# Fitting an antibody to phosphoribosylpyrophosphate synthetase

An arginine sits on a strand of our target, next to a phenylalanine and a pair of acidic residues, with helices nearby. The target is phosphoribosylpyrophosphate synthetase from Fulvivirga, possibly just one domain of it, and the binder is an antibody Fv.

Target: MSKHDLHTVVEVLNTLKKEGFKDDFEFSNHSLKRVGQSKPYKVSEVEVVDEFRFEGETNPSDSSILYALKTEDGKKGTLIDSYGPQSNVELQNFIKEAS

Starting design: VH: QVQLVQSGAEVKKPGSSVKVSCKASGYDLAYRNLHWVRQAPGQGLEWIGYILASVGLTEYNQKFKDKATITADESTNTAYMELSSLRSEDTAVYYCARLTLKSSYWGQGTLVTVSS VL: DIQMTQSPSTLSASVGDRVTITCSASSSVNWIHWYQQKPGKAPKLLIYTTDKLQSGVPARFSGSGSGTEFTLTISSLQPDDFATYYCHQDFYLPFTFGQGTKVEVK

This is the structural model for those sequences.
């Protein structure tokens, strides 16, 4: 992630926090979960509310995408992924199915 | 519910500029992307760009980078697109839209006609 | 930029026909969307993320595909289905649409 992309990402995260998107999500071991929690979410339990793209400043392969998510248990938060050659295909499929 | 209402049709001379408005209701455009899309007469759809007003983030299709300027007024929940140095090929219907992975809400469109 | 190419550009069909429209992306995308547009109206989302029907869209519409090749199928064309159809990718910037496929009365 480039220096400019990181700054812009922080600004978007702060904006989303004002709307209650305060949790951090991660995708690992084939599942979506909140950072610091082990309970996985099923695709049917997750809504993708919006997405935000950040282009790499000097290298397009540094591009990333930020998803704003809501879960059935009332959590709202964000998930960041690289996209392009370095993207997480399993996460992309999860996002596709959760849509 | 989400609703986007655009300003009315415009007839402009070559070389002038035009500013199209898009008033949003049912959501706060400050915190959500708002897109602009154009359609020339008898032609397909072209994505122009989007704005996220609260952080001043804009992304443009490179084709329109020197043609279009997208702005927003958070206090009136209204987005704007200004087209500069108008030419006849800029004649098109211009739409604002709220686009997500699973939903789309479109304004009614604004016809901009550029003729001598 | 990812170019989206639809085939055919125009299709003449009769009520009851099975209609298939294809969309080819110049490089791989994980999903696409299909829009329907009638004259004088804004586009209407039919199918999102390749194969999911938008609320209120009749079951005769379906989508499929992956990678660079995607299809929209109307299993039995109805009078309301004469329109122009666009594929759309929003996976990579800039977002792009196919050139459109006009489905018209034979």
């Amino acid at each position: 992630m480039s220096k400019h992309d990181l700054h812009t990402v922080v600004e978007v995260l702060n904006t989303l926090k004002k709307e209650g998107f305060k949790d951090d999500f991660e995708f690992s071991n084939h599942s979506l979960k909140r950072v610091g929690q082990s309970k996985p979410y099923k695709v049917s339990e997750v809504e993708v509310v919006d997405e935000f793209r950040f282009e790499g400043e000097t290298n397009p392969s540094d591009s990333s995408i930020l998803y704003a998510l809501k879960t059935e248990d009332g959590k709202k938060g964000t998930l960041i992924d690289s996209y392009g050659p370095q993207s997480n295909v399993e996460l992309q499929n999860f996002i596709k199915e959760a849509s | 519910q989400v609703q986007l209402v655009q300003s009315g049709a415009e007839v402009k001379k070559p070389g002038s500029s035009v500013k199209v408005s898009c008033k949003a209701s049912g959501y706060d455009l400050a915190y959500r992307n708002l897109h602009w899309v154009r359609q020339a007469p008898g032609q397909g759809l072209e994505w122009i760009g989007y704005i996220l007003a609260s952080v001043g983030l804009t992304e443009y299709n490179q084709k329109f980078k020197d043609k279009a300027t997208i702005t927003a007024d958070e206090s009136t929940n209204t987005a704007y697109m200004e087209l500069s140095s108008l030419r006849s090929e800029d004649t098109a219907v211009y739409y604002c839209a709220r686009l997500t992975l699973k939903s789309s809400y479109w304004g009614q469109g604004t016809l901009v006609t550029v003729s001598s | 930029d990812i170019q989206m190419t639809q085939s055919p550009s125009t299709l003449s069909a009769s009520v009851g026909d099975r209609v298939t429209i294809t969309c080819s992306a110049s490089s791989s995308v994980n999903w696409i969307h299909w829009y329907q547009q009638k004259p004088g109206k804004a586009p209407k989302l039919l199918i999102y993320t390749t194969d999911k029907l938008q609320s209120g869209v009749p079951a005769r519409f379906s989508g499929s595909g992956s990678g660079t090749e995607f299809t929209l199928t109307i299993s039995s064309l109805q009078p309301d289905d004469f329109a122009t159809y666009y594929c759309h990718q929003d996976f990579y910037l800039p977002f792009t649409f196919g050139q459109g496929t006009k489905v018209e009365v034979k």

Structures and outcomes alike are computed, not measured, so each change in binding is a prediction about that variant's interface. Numbering is sequential along each chain. Antibody residues carry VH or VL, and unlabelled residues belong to the target.

That arginine is R53, which meets CDR-L3 in the starting design. The heavy chain covers F52 and forms salt bridges to E19 and D50, while CDR-L1 and CDR-L2 lie along the helix carrying Q92 and K96. Each trial is compared with the baseline, the best design so far.

## Trial 1

Evaluate VH S54I and VL L93M: a better binder, a worse one, or equivalent?

Result: Worse, as predicted. VH S54 in CDR-H2 hydrogen-bonds to T15, which an isoleucine side chain cannot do. VL L93 in CDR-L3 rests against R53 and E55, where methionine would be more flexible. The variant has no reliable pose, so its new contacts are unknown.

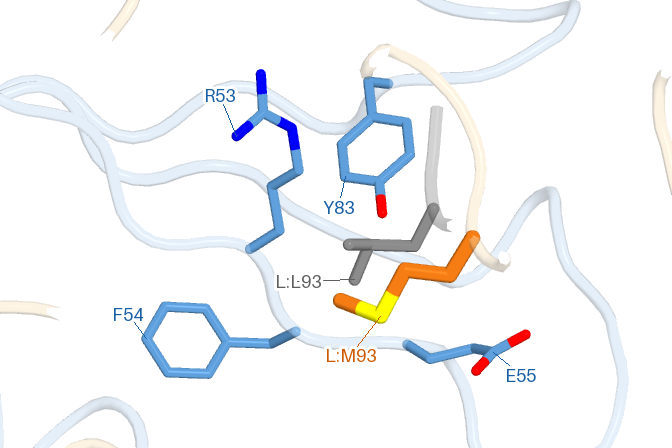
VL L93M near R53, E55 and Y83, with the old side chain gray, the new one orange and target residues blue. In every panel, a dashed line is a polar contact in that particular model; some don't hold up in repeat predictions, and the text doesn't count them.

## Trial 2

If VH L52I/T100L and VL T50N/D90N were made, would binding suffer?

Result: Yes, it is expected to. VH L52 lies against V12 and F52, and isoleucine's earlier branch may fit less well. VH T100 and VL T50 only graze the target, while VL D90N removes a negative charge near E51. With the pose uncertain, no single substitution can be blamed.

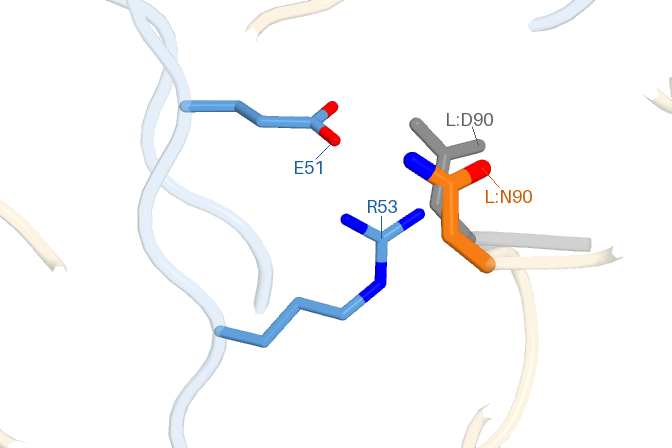
VL D90N beside E51 and R53.

## Trial 3

Does VL T49Q/F91D/L93H improve or worsen binding?

Result: It sharply worsens predicted binding. VL T49 is peripheral, but VL F91 contacts Q92 and VL L93 contacts R53 and E55. Making both of those hydrophobic CDR-L3 residues polar may cost packing, though no dependable pose emerges to confirm it.

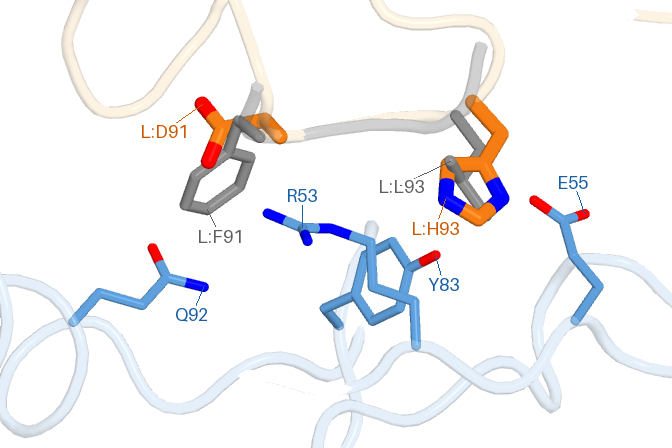
VL L93H and F91D, laid onto the earlier design's pose, near R53, E55, Y83 and Q92.

## Trial 4

Do VH Y31R/N33Q and VL D90N improve recognition of the target?

Result: Yes, modelled recognition improves, and this becomes the baseline. In CDR-H1, VH R31 keeps the tyrosine's contact with T15 but not E19. VH Q33 stays against F52 but loses the hydrogen bond to E51's backbone. VL N90 keeps its backbone bond to R53 while shedding the charge near E51, plausibly easing repulsion.

Elsewhere, VH R32 gains a salt bridge to D50 and contact with F52, and VH Y50 bonds to R53's backbone. VH S54 lets go of T15, and VH K102 of S99. The three substitutions share the credit.

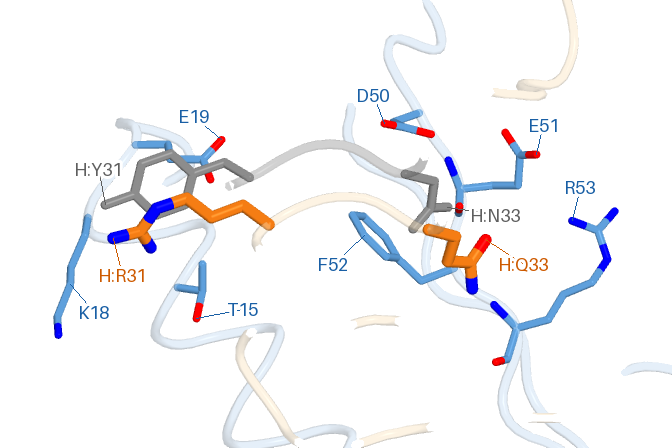
VH N33Q and Y31R near T15, E19, E51 and F52.

## Trial 5

Is it true that VL F91N/Y92T binds more poorly than the baseline?

Result: No, predicted binding is comparable, and the baseline stays. VL F91 contacts Q92, whereas the asparagine leans on Y83. VL Y92 covers Y83 and G84, whereas the threonine only brushes Y83. Neither aromatic ring appears essential here.

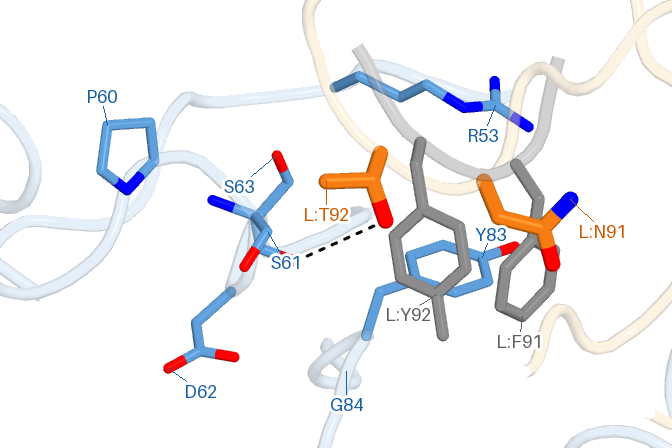
VL F91N and Y92T near R53, Y83 and G84.

## Trial 6

Is VH T100Q/L101A with VL F95E an upgrade?

Result: No, it is a large predicted downgrade. VH T100 makes little contact, but its CDR-H3 neighbour VH L101 nestles against V48 and E51, and VL F95 lies against R53. The variant cannot be placed reliably. Glutamate might seem a natural partner for R53, but it removes a ring and adds charge near an acidic strand, while alanine gives up most of leucine's bulk.

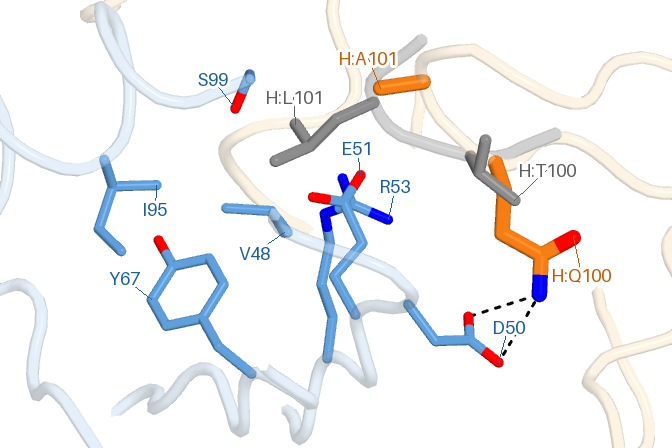
VH L101A and T100Q near V48, D50, E51 and Y67.

## Trial 7

Evaluate VH L57I/L101H/K102L and VL L93Y: better, worse, or equivalent?

Result: A far worse binder in the prediction, with no settled pose. VH L57 is marginal to the interface. The other substitutions put a polar ring where VH L101 meets V48, remove VH K102's salt bridge to E47, and enlarge VL L93 beside E55. Any of these could contribute.

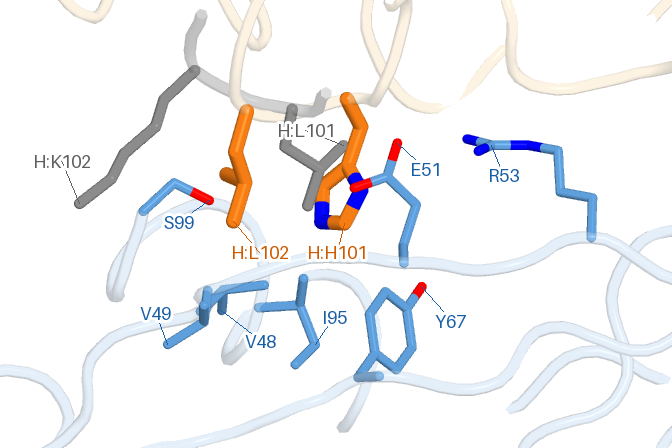
VH L101H and K102L, laid onto the earlier design's pose, near V48, E51, Y67 and S99.

## Trial 8

Would binding suffer with VH R32Y and VL K52R?

Result: Yes, it is predicted to suffer badly. VH R32 bridges both E19 and D50, salt bridges that tyrosine cannot form. VL K52 in CDR-L2 pairs with E97 and bonds to K96's backbone, and arginine keeps its charge but changes its shape. The lost bridges are the likelier cause, though the pose is too uncertain to tell.

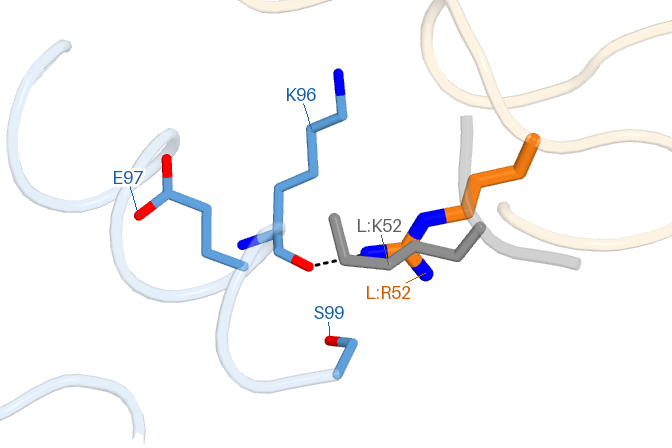
VL K52R near K96, E97 and S99.

## Trial 9

Do VH S54Y and VL K52Y improve or worsen binding?

Result: They greatly worsen computed binding. VH S54 has no stable contact in this baseline, and tyrosine may crowd its surroundings. VL K52Y removes the charge that pairs with E97. Without a trustworthy pose, both explanations remain guesses.

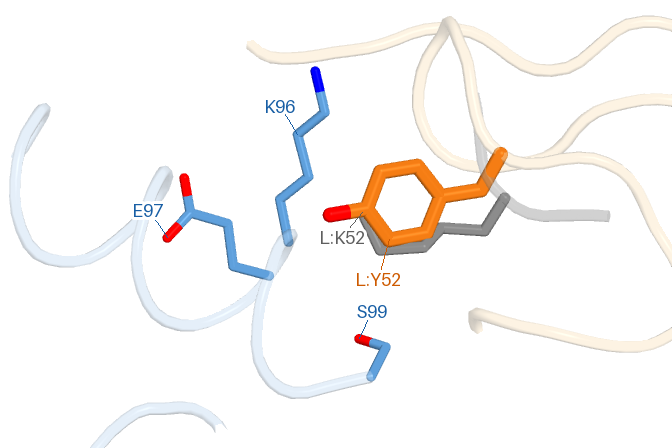
VL K52Y near K96, E97 and S99.

## Trial 10

Do VH R31Y and VL N90R/F95Y improve recognition?

Result: No, modelled recognition worsens. VH Y31 keeps T15 and regains E19. However, VL R90 loses the backbone bond to R53 and only skims E51 despite their opposite charges, and VL Y95 loosens the phenylalanine's contact with R53. VH R32 also slips off F52, and VL K52 comes close to the like-charged K96. A looser hold around R53 may outweigh the regained contact.

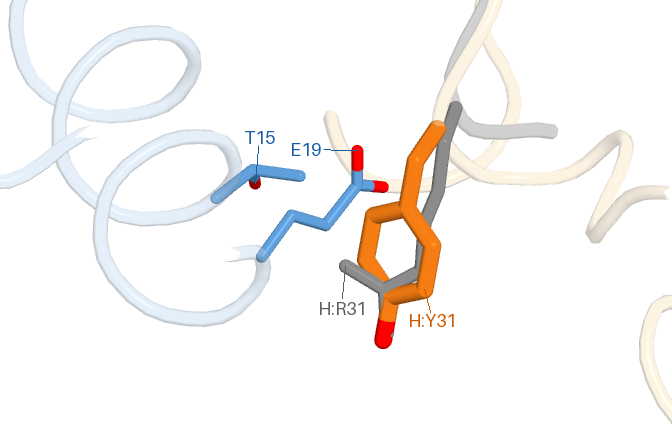
VH R31Y beside T15 and E19.

## Trial 11

Is it true that VH D28N/Q33D binds more poorly than the baseline?

Result: No, it is predicted to bind far more strongly and becomes the baseline. VH position 28 makes no lasting contact before or after, and VH D33 only grazes E51, F52 and R53, giving up the glutamine's packing against F52. These local contacts do not explain the gain.

Farther away, VH K102 trades its E47 salt bridge for contact with V48 and hydrogen bonds to the backbones of I95 and K96, which may anchor CDR-H3 better. VH L101 leaves V48, and VL Y92 leaves G84.

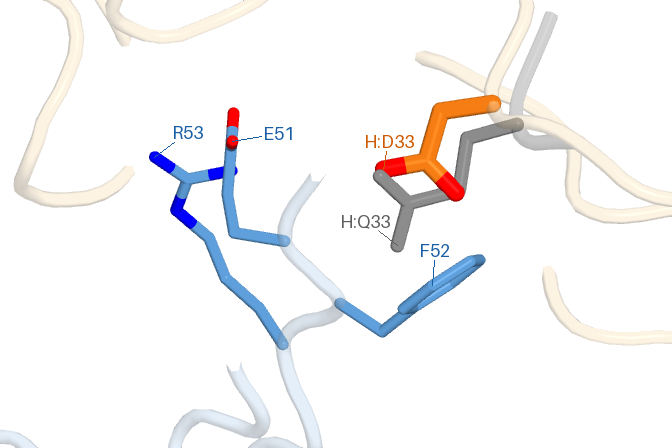
VH Q33D beside E51, F52 and R53.

## Trial 12

Is VH R32V/D33S an upgrade?

Result: No, the prediction is a steep downgrade, without a credible pose. VH D33 has little contact to lose, whereas valine at VH position 32 can neither bridge E19 and D50 nor match arginine's reach across F52. Together with trial 8, this suggests the arginine matters, although it never changes alone.

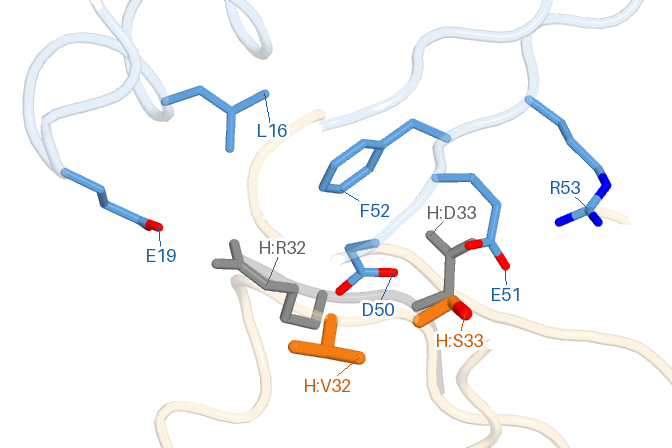
VH R32V and D33S, laid onto the earlier design's pose, near E19, D50 and F52.

## Trial 13

Evaluate VH Y50L/S54Q and VL L93F/F95M: better, worse, or equivalent?

Result: Far worse, by prediction. VH Q54 gains a hydrogen bond to T15, but VH L50 loses the tyrosine's bond to R53's backbone. VL F93 still touches R53 and E55 but loses a backbone bond to Y83, and VL M95 hardly reaches R53. CDR-H3 also loses contact with V48 and Y67. As in trial 10, weaker contact around R53 accompanies the decline.

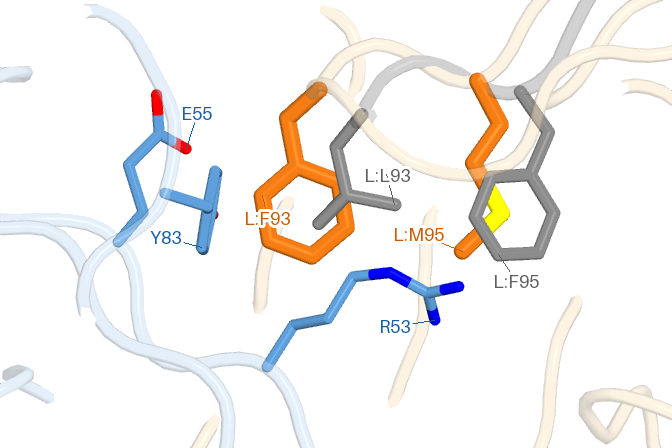
VL L93F and F95M near R53, E55 and Y83.

## Trial 14

Would binding suffer with VH R98K and VL N30T?

Result: Yes, it is expected to suffer heavily, and the pose becomes unreliable. VH R98 in CDR-H3 forms a salt bridge with D50, and VL N30 in CDR-L1 hydrogen-bonds to Q92. Lysine keeps the charge and threonine stays polar, so reach and hydrogen-bond geometry may matter at one or both positions.

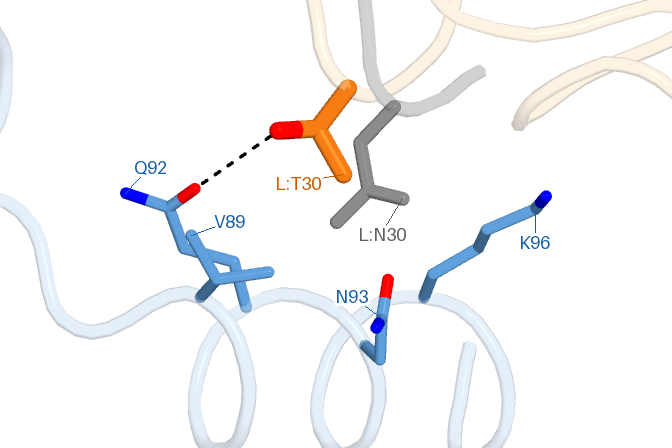
VL N30T near Q92 and K96.

## Trial 15

Do VH R31T/D33Q/S104A and VL I32V improve or worsen binding?

Result: They improve predicted binding and are carried forward. VH T31 stays against T15 and replaces the arginine's salt bridge to E19 with a hydrogen bond. VH Q33 restores contact with F52 and bonds to E51's backbone. The other two positions have no consistent target contact, and VL W31 loses Q92 and I95. The CDR-H1 contacts plausibly help, and glutamine's return suggests that aspartate at VH position 33 is not required.

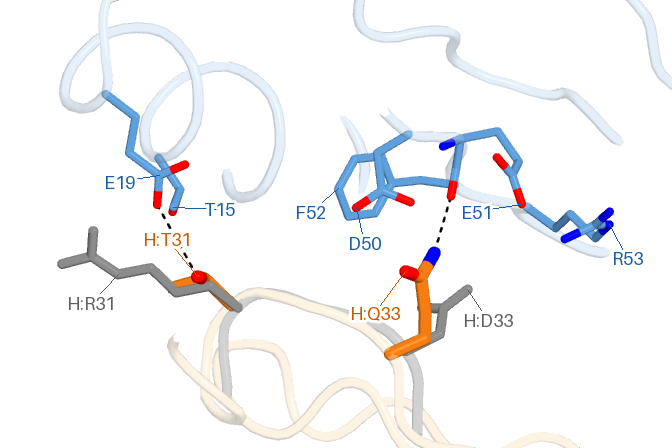
VH R31T and D33Q near T15, E19, E51 and F52.

## The resulting design

The best design is that of trial 15, carrying VH D28N/Y31T/N33Q/S104A and VL I32V/D90N. It has a confidently modelled interface and is predicted to bind far better than the start.

Final design: VH: QVQLVQSGAEVKKPGSSVKVSCKASGYNLATRQLHWVRQAPGQGLEWIGYILASVGLTEYNQKFKDKATITADESTNTAYMELSSLRSEDTAVYYCARLTLKSAYWGQGTLVTVSS VL: DIQMTQSPSTLSASVGDRVTITCSASSSVNWVHWYQQKPGKAPKLLIYTTDKLQSGVPARFSGSGSGTEFTLTISSLQPDDFATYYCHQNFYLPFTFGQGTKVEVK

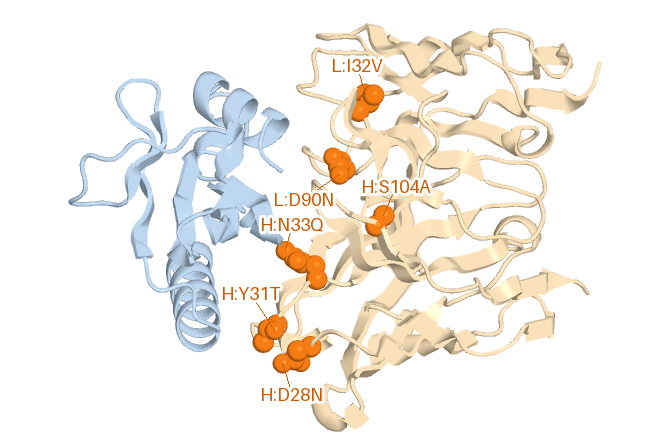
The whole final complex, with the target pale blue, the binder pale orange and side chains that differ from the start as orange spheres.

## What this target wants

The predictions favor positive side chains facing the target's acids: arginine at VH 32 for E19 and D50, arginine at VH 98 for D50, and lysine at VL 52 for E97. They also favor lysine at VH 102, bonding to the backbone around K96.

Around R53, they favor VL L93 and F95 for packing, with a neutral asparagine at VL 90 near E51. VH L52 and Q33 cover F52, VH L101 meets E51 and Y67, and polar VH T31 and VL N30 bond to E19 and Q92. The rings at VL 91 and 92 look more negotiable.

Since substitutions always come in groups, these preferences are inferences. The predictions argue against removing the VH 32, VH 98 or VL 52 salt bridges, loosening the packing around R53, or assuming that a similar or oppositely charged side chain will fit.